# Tuning a Minibinder Against Ribonuclease VapC, One Round at a Time

The target is the bacterial ribonuclease VapC.

Target sequence: MPKTLLDTDILSEYLKGHDRNVIRRAADYARRHGVFTFTSVTVHEIAYGLELKDAPAQLQKALLWLNQNEEITPTAADYLQAATIKATARKQGSIVELPDCLIAAVAIRLGLPLATGNTEDFQAIQRTAVALHIENWRNP

Starting binder sequence: DEDERRETGLAQFFNQAQELLRDYREGLLDDESFEAVVEVVDEIYDEIFSGDLPVSEELARRFRALRAAVREEAARRRRRRRR

The two are predicted to dock like this:
Amino acid sequence: MPKTLLDTDILSEYLKGHDRNVIRRAADYARRHGVFTFTSVTVHEIAYGLELKDAPAQLQKALLWLNQNEEITPTAADYLQAATIKATARKQGSIVELPDCLIAAVAIRLGLPLATGNTEDFQAIQRTAVALHIENWRNP
Amino acid sequence: DEDERRETGLAQFFNQAQELLRDYREGLLDDESFEAVVEVVDEIYDEIFSGDLPVSEELARRFRALRAAVREEAARRRRRRRR
Repeated sequence: MPKTLLDTDILSEYLKGHDRNVIRRAADYARRHGVFTFTSVTVHEIAYGLELKDAPAQLQKALLWLNQNEEITPTAADYLQAATIKATARKQGSIVELPDCLIAAVAIRLGLPLATGNTEDFQAIQRTAVALHIENWRNP
Repeated sequence: DEDERRETGLAQFFNQAQELLRDYREGLLDDESFEAVVEVVDEIYDEIFSGDLPVSEELARRFRALRAAVREEAARRRRRRRR
């Protein structure tokens, strides 16, 4: 299994432990690659969710855990590619939001497959950029 | 560098599996999810002790203890249901 960029949905599900396929896939990944790889967009989304819950102890624990892994900061070039993706998707009749477009741009730049359970939005993104490879870790 | 990443990532999985065991004991995790944890812990244990997955001696001892704990909890649930 290759080095893979994890989106927020998969990482959050792994931490909850409610999906046996995600547990299996994440464990197999850790045995081969060790730490997880995700973008600063995912760190933002996890932190936002915990701030919204007023869960400061959980937030501190999550940030310490996330810091042990590989965080990829989107570049200015990633933002520009995300703008192209978003505009092209809109012209094709799909609304995709900046966070997913940024995550896709990072995955394309690094040549990494993207692990996600949200296949519909990323399939819309695929139709704008042919280089994006998606894996659904919620599938067996 | 790669050994350090492996050690860190497997230590993180160990900690997550301990939390899931706690959740299972508290009734917050279903049997199917806990079974997946048991299966993965068994596989990691087998790889560590066959030598196919190099980790520190300390982490190896932790996985041995974790394997025993998850197996014991599964057996305890079956015994309680029978009584």

Every structure and every outcome below is a prediction model's opinion of the interface, not a laboratory measurement.

## 1. G9->T + E39->Y

This round puts G9->T in the binder's first helix and E39->Y in its second. The pair ranks far lower than the starting design, which stays the running best. Before the change, binder G9 lies lightly against target A30, G34 and V35, while binder E39 forms a salt bridge with target R20. The model does not place either new side chain reliably, so their contacts cannot be read. Tyrosine carries no negative charge to offer R20, which may contribute, but the two substitutions are not separated here.

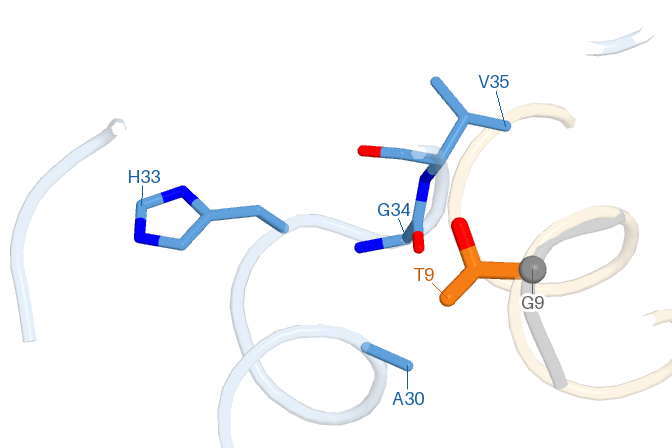
Binder G9->T laid onto the earlier design's pose, near target A30, H33, G34 and V35, with the old side chain gray, the new one orange and the target's residues blue. The close-ups each come from a single predicted structure, whose polar contacts are dashed; some don't hold up in repeat predictions, and the text doesn't count them.

## 2. L28->E + E32->D

L28->E falls in the loop between the binder's helices, and E32->D near the start of helix 2. Computed binding goes up, so both substitutions are carried forward into the running best. Binder position 28 makes only light contact with target H18 before and after. At position 32, glutamate rests against target R20; aspartate keeps that contact and adds a salt bridge to it. The gain may owe something to this pairing of opposite charges, though the round cannot divide credit between the two substitutions.

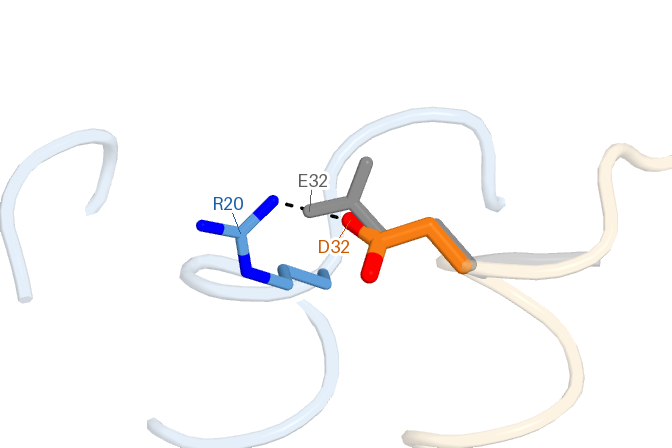
Binder E32->D beside target R20.

## 3. F13->L

The single substitution F13->L sits in helix 1. Predicted affinity falls, and the running best is unchanged. Phenylalanine lies against target Y14 and A27; leucine still meets both and also reaches A30. Elsewhere, the backbone of binder G9 gains a hydrogen bond with the backbone of target G34, but binder R22 comes near target K61, a pairing of like charges. Leucine lacks an aromatic ring, and that loss may matter more than the extra contact with A30.

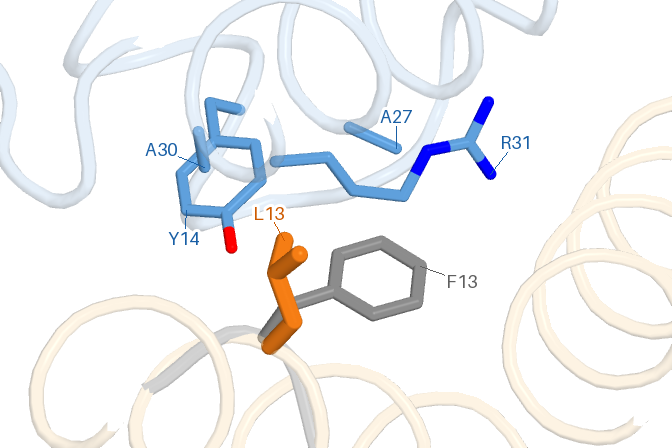
Binder F13->L near target Y14, A27, A30 and R31.

## 4. Q16->T

Next comes Q16->T, one turn further along helix 1. The variant is far inferior by the score and is not kept. Glutamine's side chain hydrogen-bonds to the backbone of target Y14 and L15 and lies against both residues. Threonine keeps only the contact with Y14. The likely reason is size: the shorter side chain no longer makes the contacts glutamine had with L15.

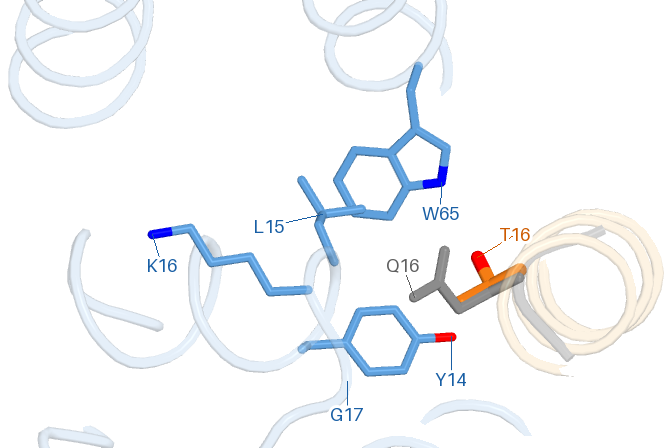
Binder Q16->T near target Y14, L15, K16, G17 and W65.

## 5. R5->K

R5->K swaps one positively charged residue for another near the start of helix 1. It ranks worse, and the running best stands. Arginine touches target H33, G34 and V35 only lightly, whereas lysine settles more firmly against V35. Both charge and contact are retained, so the modelled contacts do not explain the drop.

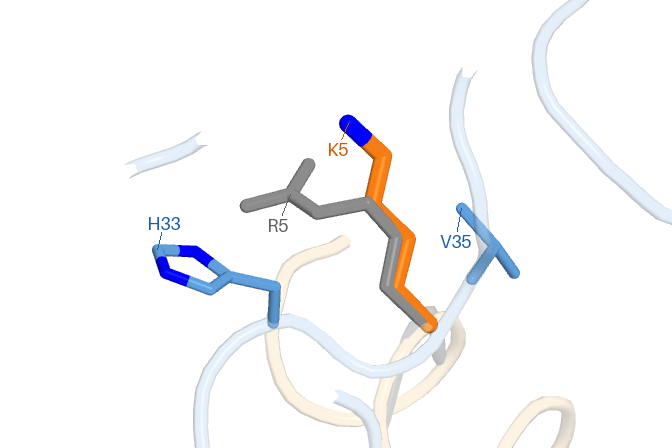
Binder R5->K near target H33 and V35.

## 6. F13->L + E39->W

Here F13->L returns, joined by E39->W in helix 2. Computed binding goes down sharply, and neither substitution is kept. Leucine at position 13 touches target A27 and A30 but no longer Y14. At position 39, glutamate's salt bridge with target R24 gives way to tryptophan lying against that same arginine. Binder T8 also loses its contact with target V35, and D32 its contact with R20. Replacing a charged partner of R24 with a neutral one probably hurts, but F13->L changes at the same time, so the blame cannot be assigned.

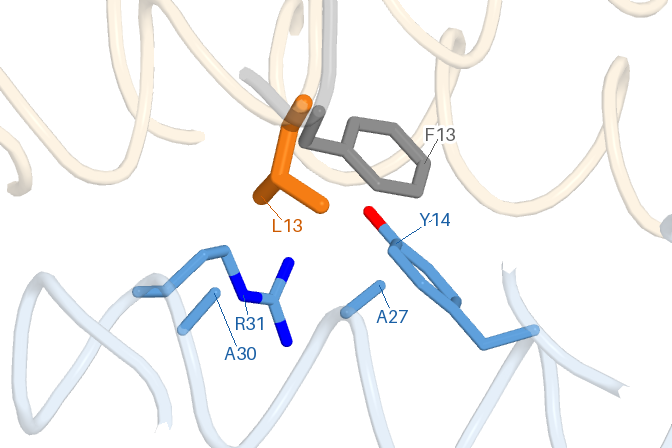
Binder F13->L, as placed in this pair, near target Y14, A27, A30 and R31.

## 7. V40->E

V40->E brings a negative charge to the middle of helix 2. Predicted affinity is essentially level with the running best, which is retained. Valine rests against target R24 and A27. Glutamate keeps both contacts and forms a salt bridge with target R31. Meanwhile, binder E43 loses its salt bridge with R24, and binder D32 loses its contact and salt bridge with R20. The new charge pairing may simply be offset by those lost elsewhere.

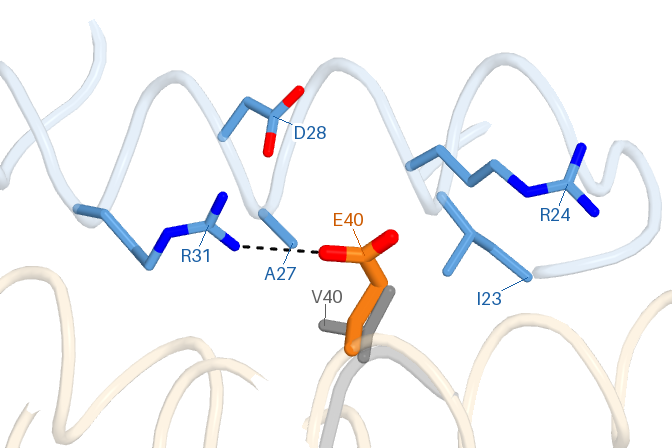
Binder V40->E near target I23, R24, A27, D28 and R31.

## 8. R5->H

Position 5 is revisited with R5->H. This version ranks lower than the running best and is dropped. Histidine makes the same light contacts as arginine, with target H33, G34 and V35. As with lysine at this position, the interface listing offers no clear reason for the decline.

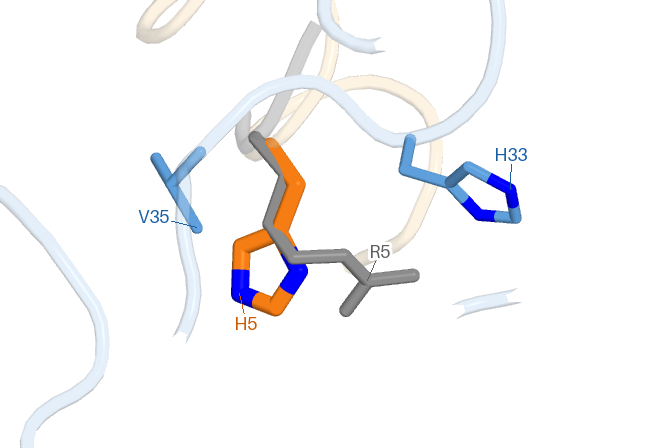
Binder R5->H near target H33 and V35.

## 9. L29->I

L29->I exchanges two greasy side chains of equal size in the loop between the helices. The result is inferior by the score, so leucine stays. Leucine lightly touches target G17 and H18; isoleucine does the same and adds K16. The backbone of neighbouring binder E28 gains a hydrogen bond to H18, while binder T8 loses its contact with target V35 and R22 moves near the like-charged K61. With gains and losses both present, the contacts do not settle why the variant falls behind.

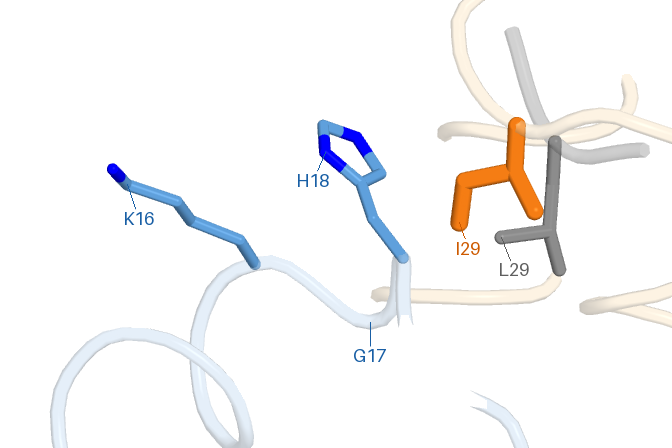
Binder L29->I near target K16, G17 and H18.

## 10. R6->S

R6->S replaces a long, charged side chain in helix 1 with a small polar one. It ranks far worse, and the running best is unchanged. Arginine only grazes target G34, while serine's side chain hydrogen-bonds to the backbone of target R31. Away from the substitution, binder T8 loses V35, and binder D32 loses both its contact and its salt bridge with R20. The local change looks favorable on paper, so the drop may come from these wider shifts.

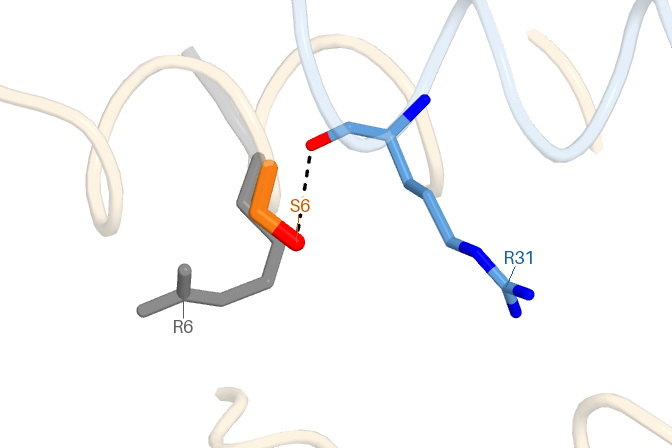
Binder R6->S, with the old binder laid onto the new pose, near target R31.

## 11. T8->W + E39->D

T8->W enlarges a helix 1 side chain, and E39->D shortens an acid in helix 2. Together they lower predicted affinity, and neither is kept. Tryptophan meets target G34 in place of threonine's V35. Aspartate at 39 pairs with target R20 rather than R24, while binder D32 loses its own contact and salt bridge with R20. One acid appears to take over the arginine that another had held, which may leave little net gain, but the pair is not separated.

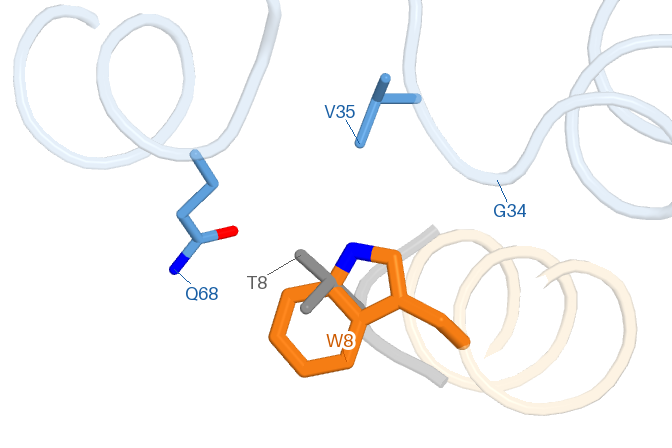
Binder T8->W near target G34, V35 and Q68.

## 12. E43->L

E43->L removes a negative charge from helix 2. Computed binding drops by a wide margin, and glutamate remains. E43 forms salt bridges with target R24 and R31, despite lying close to the like-charged D28. Leucine makes only slight contact with R24. An uncharged side chain cannot pair with either arginine, which is the likeliest reason for the fall.

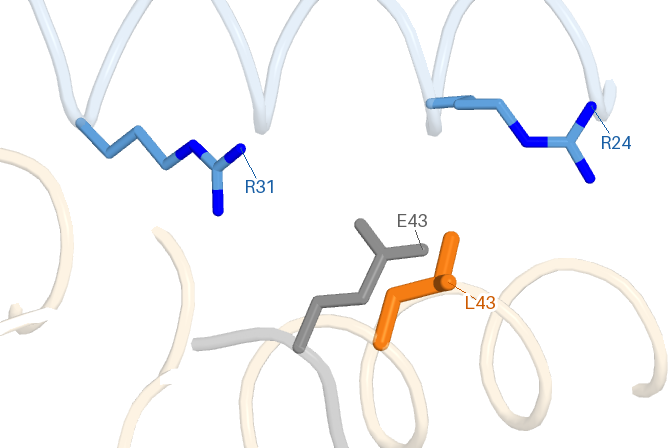
Binder E43->L near target R24 and R31.

## 13. R6->H

R6->H tests another side chain at position 6. It too ranks far lower, and arginine is retained. Histidine's side chain hydrogen-bonds to the backbone of target R31 and lies against target R32, where arginine had only grazed G34. Binder T8 loses V35, Q12 loses W65, and D32 loses its contact with R20. As with serine, more contact at position 6 comes with losses elsewhere, which may be what counts.

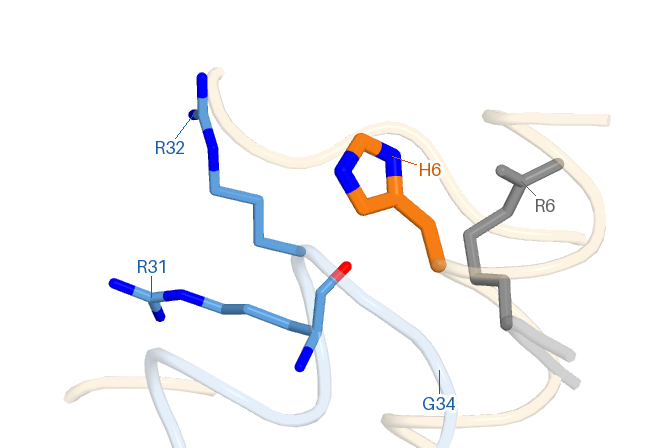
Binder R6->H near target R31, R32 and G34.

## 14. Q16->F + I44->L

This round combines Q16->F in helix 1 with I44->L in helix 2. The pair ranks worse than the running best and is not adopted. Phenylalanine touches target Y14, G17 and I23, but gives up glutamine's contact with L15 and its side-chain hydrogen bonds to the backbone of Y14 and L15. Leucine at 44 keeps isoleucine's contact with target R31. Losing those polar links may cost more than the added greasy contact returns, although the substitutions are not tested apart.

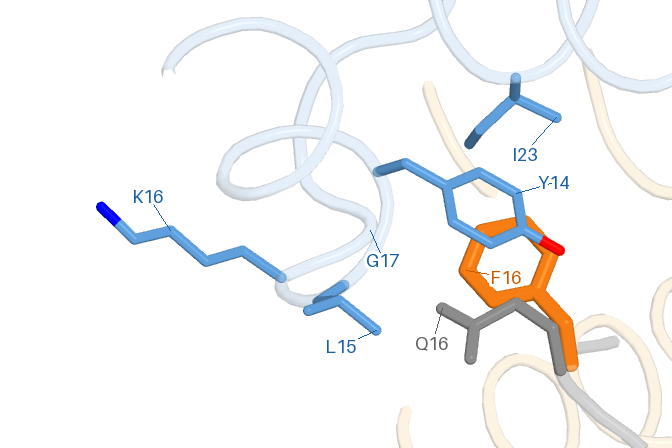
Binder Q16->F near target Y14, L15, K16, G17 and I23.

## 15. Q12->L

Q12->L trades a polar side chain in helix 1 for a greasy one. It is superior by the score and joins the running best. Glutamine touches target W65 and Q68 and hydrogen-bonds to N69; leucine keeps only Q68. Elsewhere, binder E35 gains a salt bridge with target R20, and binder A36 meets I23. The new charge pairing may help make up for the contacts lost at position 12.

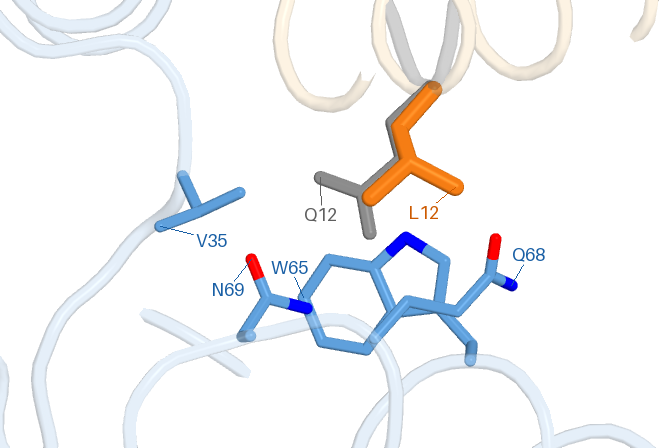
Binder Q12->L near target V35, W65, Q68 and N69.

## 16. F13->L

F13->L is tried alone again, now with L12 beside it. Predicted affinity goes down, and phenylalanine stays. Leucine retains target A27 but loses Y14. Binder L10 loses A30, V37 loses I23, and the S33 side chain loses its hydrogen bond to the backbone of H18. The missing aromatic ring again offers a plausible reason.

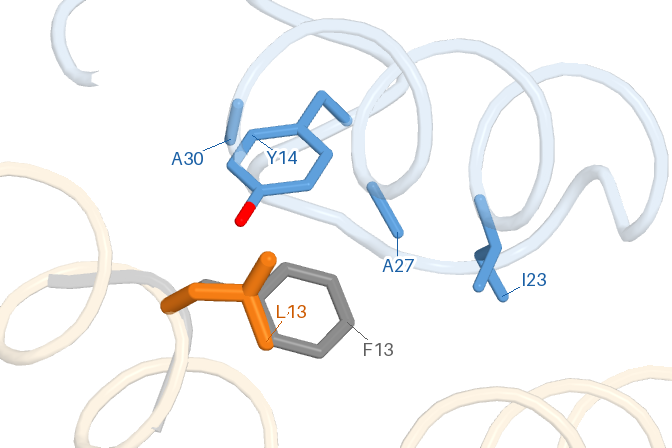
Binder F13->L near target Y14, I23, A27 and A30.

## 17. L20->W

L20->W places a large aromatic side chain towards the end of helix 1. Computed binding rises, and the substitution is carried forward. Leucine contacts only target G17; tryptophan reaches Y14, G17 and I23. Binder L29 also gains contact with G17, although Q16 loses its side-chain hydrogen bonds to the backbone of Y14 and L15. The broader greasy surface of tryptophan probably outweighs that loss.

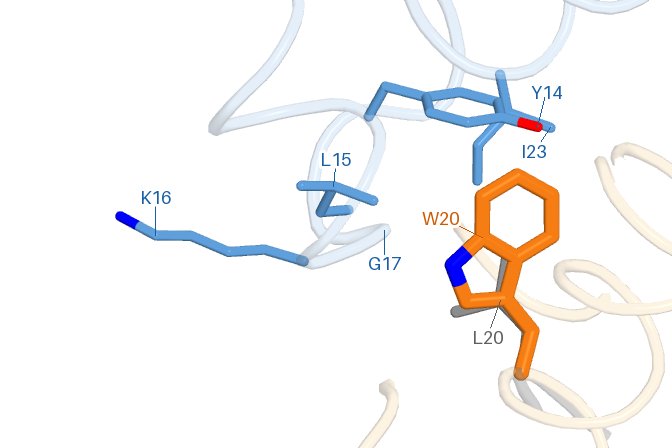
Binder L20->W near target Y14, L15, K16, G17 and I23.

## The final design

The overall best carries L28->E, E32->D, Q12->L and L20->W, and ranks far better than the starting design in the predictions.

Final binder sequence: DEDERRETGLALFFNQAQEWLRDYREGELDDDSFEAVVEVVDEIYDEIFSGDLPVSEELARRFRALRAAVREEAARRRRRRRR

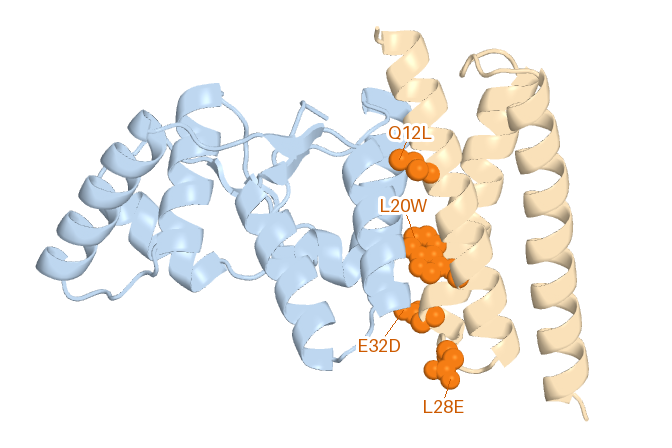
The whole final complex, with the target pale blue, the binder pale orange and the side chains that differ from the start as orange spheres.

## What this target wants from a binder

The predictions favor a binder whose two helices do different jobs. Helix 1 supplies much of the greasy contact. F13, against target Y14 and A27, is best left aromatic: leucine ranks lower both times it is tried alone. W20 extends this surface over Y14, G17 and I23. At position 12, leucine is preferred to glutamine even though it makes fewer direct contacts.

Helix 2 faces a cluster of target arginines, and acids suit it. E43 pairs with R24 and R31, and its replacement by leucine is strongly disfavored. D32 pairs with R20, but it arrived with L28->E, so its own share is uncertain. E39 pairs with R20 and R24; every replacement there ranks lower, though always alongside another substitution. V40 tolerates glutamate without benefit, so adding an acid does not guarantee a gain.

Q16 is best kept. Threonine is strongly disfavored, and phenylalanine also ranks lower, though only alongside I44->L. Its contact with Y14 and L15 survives in the final design even without the hydrogen bonds.

The predictions also advise against altering R5, R6 or L29. Their direct contacts are mostly slight, yet every replacement tried ranks lower, for reasons the contacts do not make clear. A side chain that seems idle at the interface is not necessarily free to change.